Substitutions in an antibody Fv modelled against a cyclic nucleotide-binding domain

Target, a cyclic nucleotide-binding domain-containing protein from Chloroflexota: MTGNTLEELLRANPWFSALDEAQFDAMLAISSEASWPAGTIIFREGEPNKNVYLICEGHVALDIAVPMRGRVTILTLSDGDVFGWSAVLPVINIRTASARAIEDTQAIAFDGVGMQEACERNHELGFNVFRRLTNVVAARLAATRMQLLDMYATGSEGDD

Starting Fv: VH: QVQLQESGPGLVKPSETLSLTCSVSGASILHYSWIWIRQPAGKGLEWIGRFWYLSKNKYNPSLRSRVTMSVDTSKNQFSLKLTSVTAADTAVYYCARANNEFDGGHPLDYWGQGTLVTVSS VL: DIQMTQSPATLSASVGDRVSITCRASQSIDKNLAWYQQKPGKAPKLLIYKAFFLQSGVPSRFSGSGSGSEFTLTISSLQPDDFAIYYCQQDYGSPWTFGQGTKVEIK

This is the structural model for those sequences.
Amino acid sequence: MTGNTLEELLRANPWFSALDEAQFDAMLAISSEASWPAGTIIFREGEPNKNVYLICEGHVALDIAVPMRGRVTILTLSDGDVFGWSAVLPVINIRTASARAIEDTQAIAFDGVGMQEACERNHELGFNVFRRLTNVVAARLAATRMQLLDMYATGSEGDD
Amino acid sequence: QVQLQESGPGLVKPSETLSLTCSVSGASILHYSWIWIRQPAGKGLEWIGRFWYLSKNKYNPSLRSRVTMSVDTSKNQFSLKLTSVTAADTAVYYCARANNEFDGGHPLDYWGQGTLVTVSS
Amino acid sequence: DIQMTQSPATLSASVGDRVSITCRASQSIDKNLAWYQQKPGKAPKLLIYKAFFLQSGVPSRFSGSGSGSEFTLTISSLQPDDFAIYYCQQDYGSPWTFGQGTKVEIK
């Protein structure tokens, strides 16, 4: 980490800076530091959900296994990005992609069950968490639609 | 709403230190990434460095030995120092905000107006 | 460092033309590319982020495409207001580098 405490790091984050002290303390209580050397598989597709991660520094690839093509990277994330969002969704209880550290990566981990419980206890917090998640889902859906349109426009996979 | 304004001396003598400050309104300096960029006359854009509270400062390797960035949270400002300047450091200097709300992207969505710094005897 | 190469360096076109500017990265940068417009004496203005998302307030005649190492900015019907220099920029890895620019001149 940067030498700052976990509390200091969270107070700087826009998601958490607007919380009252009780709400902030609840989120701090479910948070921890995480780090991975380059090449580490953080979690695998199909594993049970556990943590949501906020990247402080580094790069993470989200991969899926494609029959006869192997591992395909669908998204790369870096400083400030969040991954592992499925851990806060009650209807999705497994990882939908694998996460791999492309380089040495440092992050803040939030317990997924703890976050679900915190959102249920405080609906204003829950609204803000799920609004951000909705924006992430919408952006990823838009990106997926653009990939589909490129496939139909070319009639084949390009090399890029 | 969000506004950035560069300030500092427009003329710096060779071998001295260039110092600039970016004043930010409409957003907290602690919640985004903040960037210095420069552009010599008639030339392209060169990224100098980034401040982000959640991580170490990052600097362009070509300038790393001469550059530092700092922040004053009480004034909501961030600053650039570039030591041992030469005529090659003459440029328009911009500060900018890197928006980190987008999944996997950090676009520079707000820029200051720019300030010309001339290195001359 | 990830090098960004734009082509062409200068583009002359008439009002109403469809024009395209290409940006090539020296390695894959996924979709982590932004496009900026800069008019004389002004700061750059964000047009496109994540290769294809249009920034708020940018006219719909601008569009972006590509992924990996090759990207395109397209202006579907060039307007007089589009005379400017255009820069691509990767935000995949530090240092966040810019292309050298493409000057679009209205013929």

The site on the target comprised an N-terminal region including L9 and A12, strands carrying C56, E57 and L75 to V82, the loop residue H59, and a helical face from R132 to M146. In the starting model, CDR-H2 lay against the N-terminal region and reached D79, CDR-H3 approached D81 and R140, and VL met H59, T76 and the helical face. Numbering is sequential along each chain; Fv residues are marked VH or VL, and unmarked residues belong to the target.

All structures and outcomes here were computed rather than measured, and real binding may differ. Each step was made on the running best and compared with it.

In step 1, VH L30F was predicted to be neutral. The leucine had only grazed A12, whereas the larger phenylalanine rested against it. Elsewhere, the hydrogen bond from VH S55 to E57 disappeared, which may have offset the added nonpolar contact. The starting design remained the running best.

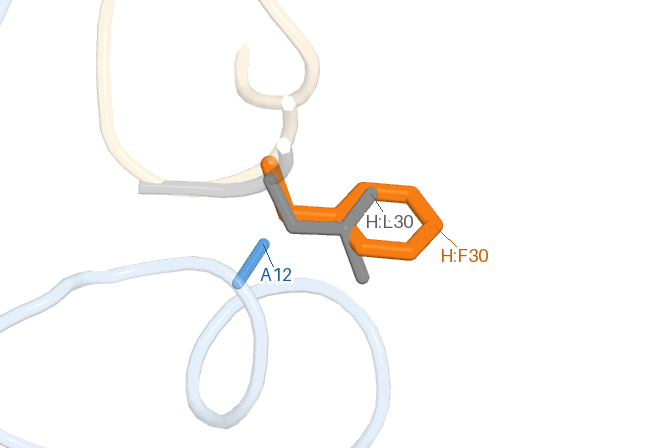
VH L30F beside target A12, with the old side chain in gray, the new one in orange and the target in blue. These views use one predicted model apiece and draw its polar contacts as dashes; a bond that most other predictions lack is treated as absent in the text.

Step 2, VH Y53R + VL F52I + VL Y92S, was strongly disfavored by the calculation. VH Y53 had lain against E8 and A12, VL F52 against A142, A143 and M146, and VL Y92 against H59 and T76. The variant could not be placed reliably on the target. Removing aromatic rings from separate patches may have cost too much buried surface, but no single substitution could be blamed, and the set was dropped.

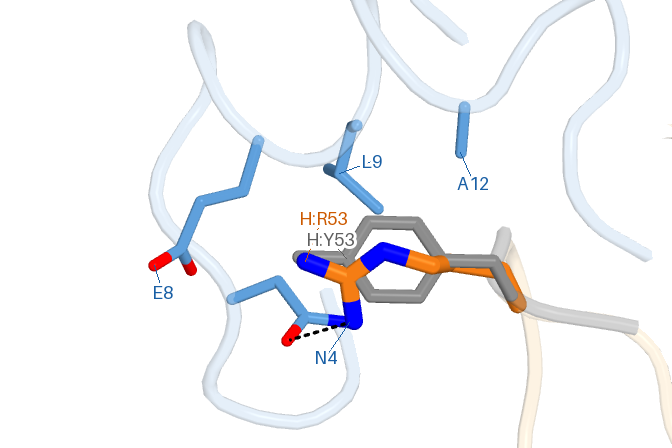
VH Y53R with target N4, E8, L9 and A12.

VH Y53N + VH K58G + VL Y92H, in step 3, underperformed badly in silico. Besides altering the tyrosines at A12 and H59, it removed a lysine that had touched E57 and formed a salt bridge with D79. Glycine offers neither the reach nor the charge for that role. No dependable complex emerged, so the new contacts were unknown and the running best was unchanged.

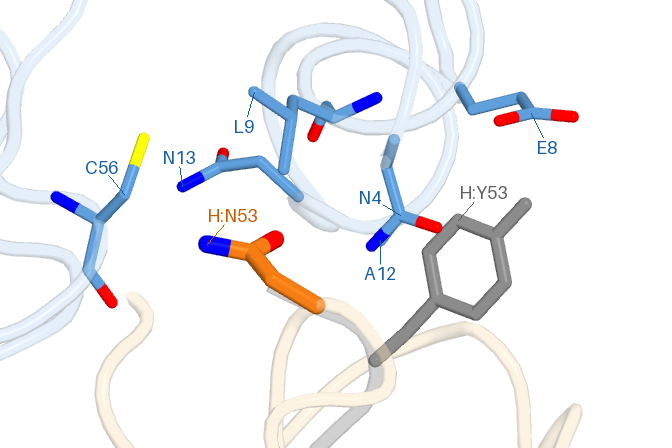
VH Y53N with target N4, E8, L9, A12, N13 and C56.

Step 4 tested VL D30R, which was predicted to impair binding severely and was discarded. The aspartate had hydrogen bonded to both the backbone and the side chain of T76. Arginine is much longer, oppositely charged and unable to accept hydrogen bonds through its side chain, so it plausibly suited this close polar contact poorly. The binding mode was too uncertain to confirm this.

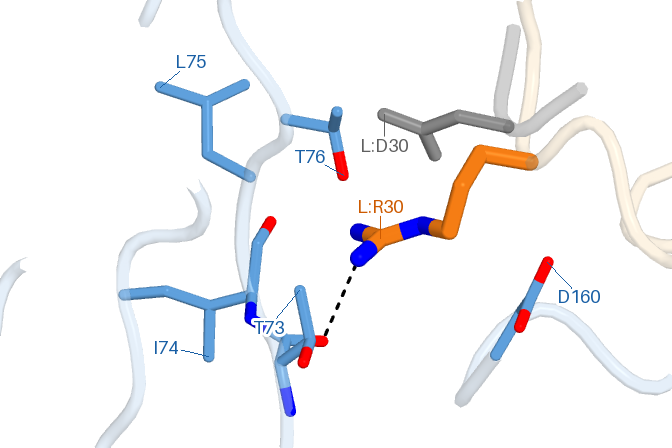
VL D30R with target T73, I74, L75, T76 and D160.

In step 5, VH D103E was predicted to improve binding. The aspartate had formed a salt bridge with R140 but sat near the like charge of D81. Glutamate kept the bridge, no longer crowded D81, and lay along L75, L77 and V136. Its extra methylene probably let the carboxylate avoid repulsion while the chain covered a hydrophobic patch. Elsewhere, the VH Y53 backbone gained a hydrogen bond to T2, and VH H31 lost its bond to S17. This variant became the running best.

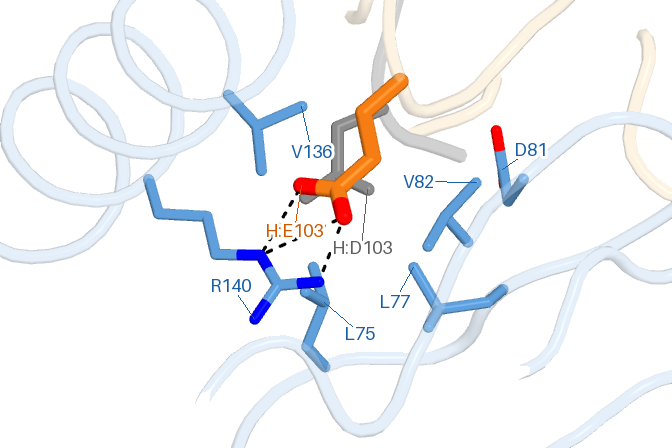
VH D103E with target L75, L77, D81, V82, V136 and R140.

The calculation heavily disfavored step 6, VH S55N. Serine had sat against E57, whereas asparagine hydrogen bonded to the C56 backbone and the Fv shifted on the target. The VH L54 backbone gained a bond to N4, but VH L30 left A12, and VH Y53 lost its contacts with T2 and L9. The larger side chain seemed to gain its bond at the expense of the surrounding fit, and serine was retained.

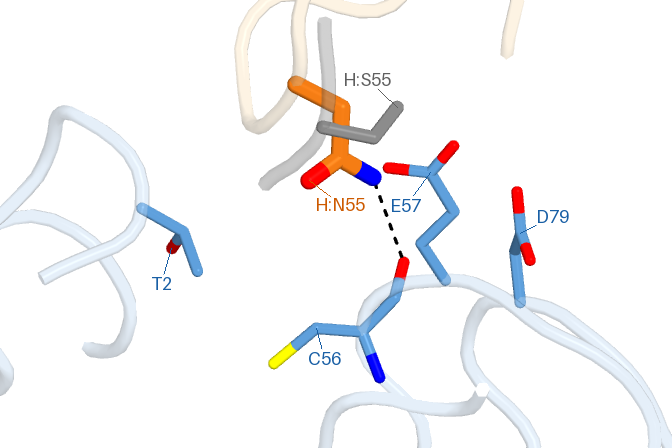
VH S55N with target T2, C56, E57 and D79.

For step 7, VL D30N, the predicted effect was strongly deleterious. Asparagine still touched T76 and hydrogen bonded to its side chain, but the bond to its backbone was gone. Farther away, VH L30 again lost A12, and VH Y53 lost T2 and L9. The small local change did not readily explain so large a penalty. The running best still carried only VH D103E.

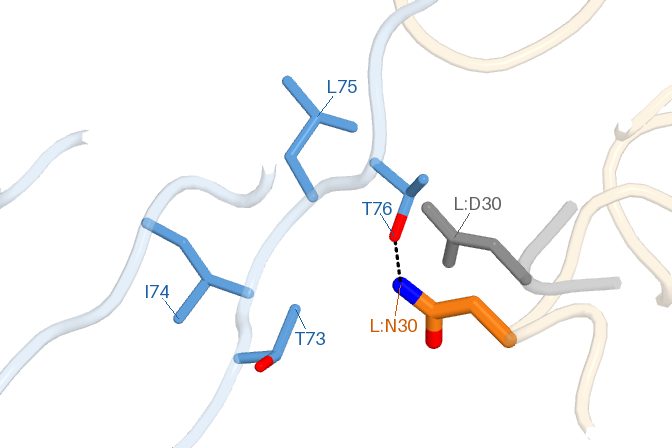
VL D30N with target T73, I74, L75 and T76.

Step 8 combined VH L30D + VH S55K + VH G104P and fell far short of the running best in silico, yielding no trustworthy placement. It put charges where leucine had met A12 and serine had met E57. VH G104 had made a backbone hydrogen bond to D81, which proline, being rigid and lacking an amide hydrogen, could have disrupted. These effects could not be separated, and none of the substitutions was kept.

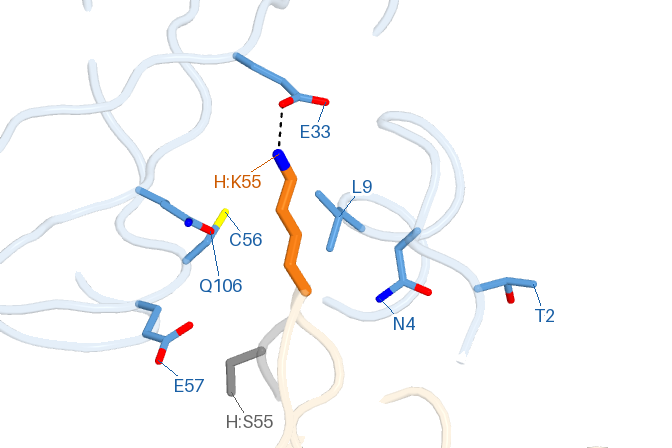
VH S55K with target T2, N4, L9, E33, C56, E57 and Q106.

In step 9, VH R50F + VH F102H + VL K31I was predicted to weaken binding greatly and was set aside. VH R50 had formed a salt bridge with D79, VH F102 had only brushed D81, and VL K31 had rested on A143 and Q147. Losing a positive partner for D79 was a plausible cause, although it was not isolated and the model settled on no clear arrangement.

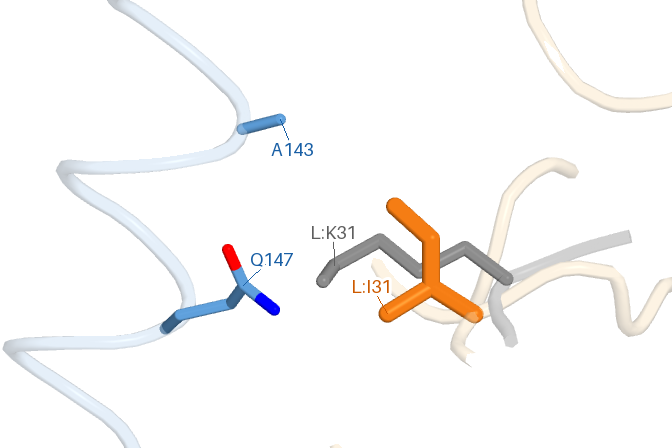
VL K31I with target A143 and Q147.

Step 10, VH W52H + VH F102Y + VL G93T, underperformed by a wide margin in silico. The tryptophan had covered D79 and G80, while VH F102 and VL G93 had made only marginal contact with D81 and H59, respectively. Histidine offers less flat surface than tryptophan, and threonine restricts the backbone more than glycine. Without a credible pose these explanations remained conjecture, and the running best stood.

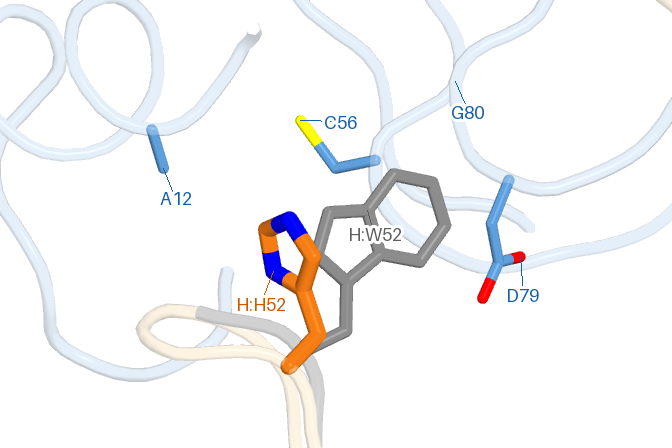
VH W52H with target A12, C56, D79 and G80.

In step 11, VH S33F + VH L54Y + VL D30N was favored by the calculation. VH S33 had made no consistent contact, whereas phenylalanine reached D79. VH L54 had touched L9 and C56; tyrosine lay against L9 and I108 and hydrogen bonded to the backbone of L9 and N13, suiting a spot with both nonpolar side chains and available backbone groups. VL N30 bonded only to the T76 side chain. The bond from VH Y53 to T2 was lost, as was a salt bridge from VH K58 to E57.

Because VL D30N alone had been deleterious on the same background, the predicted gain probably came from one or both VH substitutions. All three were carried into the new running best.

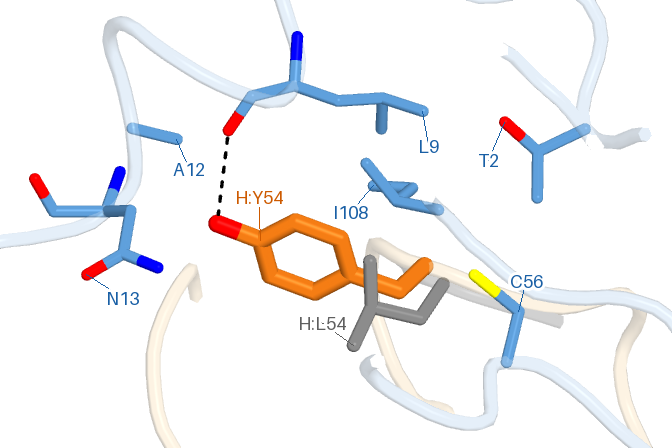
VH L54Y with target T2, L9, A12, N13, C56 and I108.

Step 12 introduced VH Y53F + VH G104S + VL K31L and was predicted to be beneficial. VH F53 kept the tyrosine's contacts with N4, L9 and A12, suggesting that the hydroxyl was dispensable. VH S104 preserved the backbone bond to D81 and added a hydrogen bond to the T76 backbone. VL position 31 stayed peripheral, exchanging a glancing contact with Q147 for one with A143. The serine's bond was the most visible gain, though its contribution was not isolated. The set was adopted as the running best.

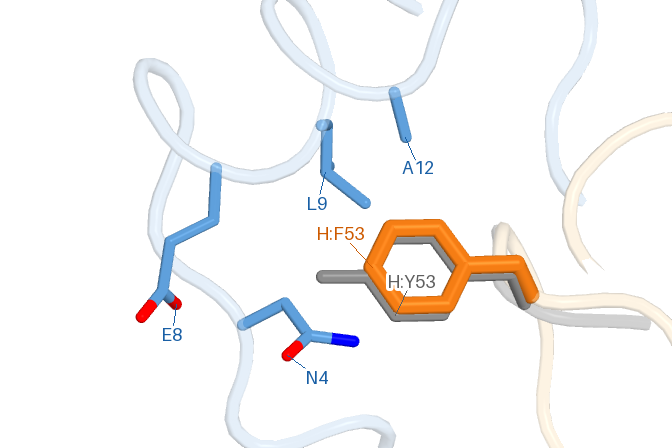
VH Y53F with target N4, E8, L9 and A12.

A large loss of binding was predicted for step 13, VH F53N + VH Y54F + VL F53S. VH N53 retained A12 but lost N4 and L9. VH F54 touched L9, A12, N13 and target L54 but, lacking a hydroxyl, gave up the tyrosine's hydrogen bonds. VL S53 no longer reached A139 or A142. The Fv moved, gaining a bond from VH H106 to D81 while loosening at A12, L77 and D79. Lost ring surface and lost hydrogen bonds may both have mattered, and the variant was not kept.

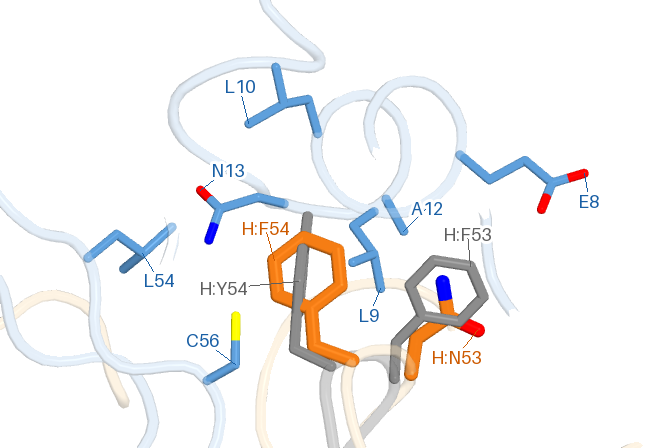
VH Y54F and VH F53N with target E8, L9, L10, A12, N13, L54 and C56.

Step 14, VH L30V + VH E103D + VL F53K, was sharply disfavored by the calculation and was dropped. Valine maintained the A12 contact, but lysine only skimmed A139, where phenylalanine had covered A139 and A142. VH D103 kept the R140 salt bridge, yet left L75, L77 and V136 and returned to the like charge of D81. Its backbone bonded to D81, while VH S104 lost its bonds to D81 and T76. New contacts from VH F102 to W15 and V82 evidently did not compensate. The result agreed with step 5, although the reversion was not tested alone.

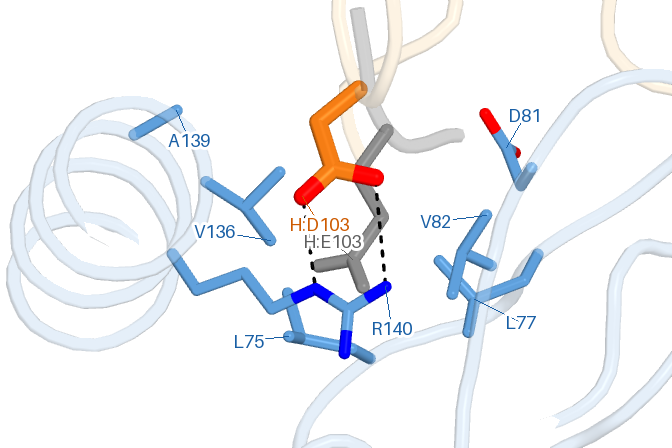
VH E103D with target L75, L77, D81, V82, V136, A139 and R140.

In step 15, VH F33D was predicted to be highly deleterious. Phenylalanine had rested against D79, whereas aspartate found no stable partner, plausibly because it was short and repelled by that acidic residue. VH S55 and VH H106 gained contacts, but VH L30 left A12, VH R50 lay less closely against D79, and VH S104 lost its bond to D81. Phenylalanine was retained.

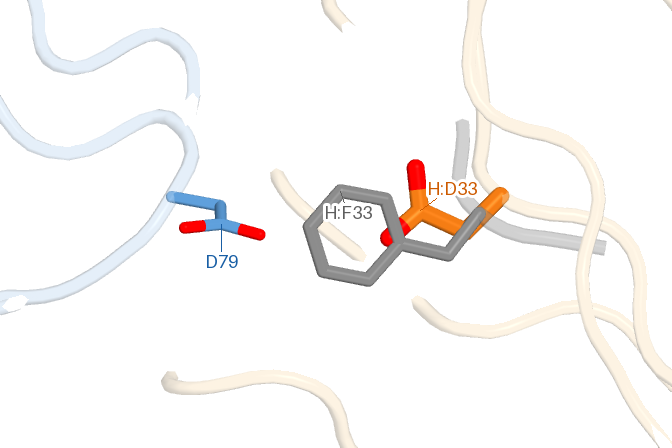
VH F33D with target D79.

The best design overall came from step 12 and far outperformed the starting Fv in silico, with a confidently modelled interface. It carried VH S33F + VH Y53F + VH L54Y + VH D103E + VH G104S + VL D30N + VL K31L.

Final Fv: VH: QVQLQESGPGLVKPSETLSLTCSVSGASILHYFWIWIRQPAGKGLEWIGRFWFYSKNKYNPSLRSRVTMSVDTSKNQFSLKLTSVTAADTAVYYCARANNEFESGHPLDYWGQGTLVTVSS VL: DIQMTQSPATLSASVGDRVSITCRASQSINLNLAWYQQKPGKAPKLLIYKAFFLQSGVPSRFSGSGSGSEFTLTISSLQPDDFAIYYCQQDYGSPWTFGQGTKVEIK

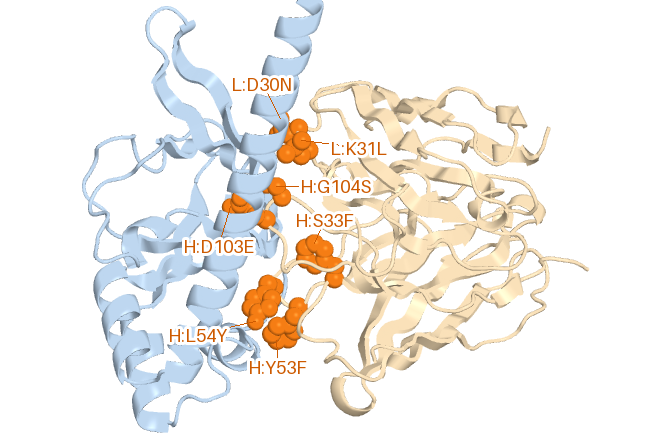
The whole final complex, with the target in pale blue, the Fv in pale orange and side chains that differ from the start as orange spheres.

Overall, the predictions favored surrounding D79 with positive charges at VH 50 and 58 and aromatic rings at VH 33 and 52. Around L9 and A12, they favored a ring at VH 53 and a tyrosine at VH 54 able to bond to the target backbone. At VH 103, glutamate was preferred, apparently because it paired with R140 while covering L75, L77 and V136. The best models also had serine at VH 55 and 104, a short hydrogen-bonding residue at VL 30 facing T76, and aromatics at VL 52, 53 and 92 against the helical face and H59. Many of these preferences rested on combined substitutions.

The predictions argued against aspartate at VH 33 or 103, near the acidic D79 and D81, and against asparagine at VH 55, arginine at VL 30, or sets that stripped away interface rings. Asparagine at VL 30 was tolerated only alongside the new aromatics at VH 33 and 54.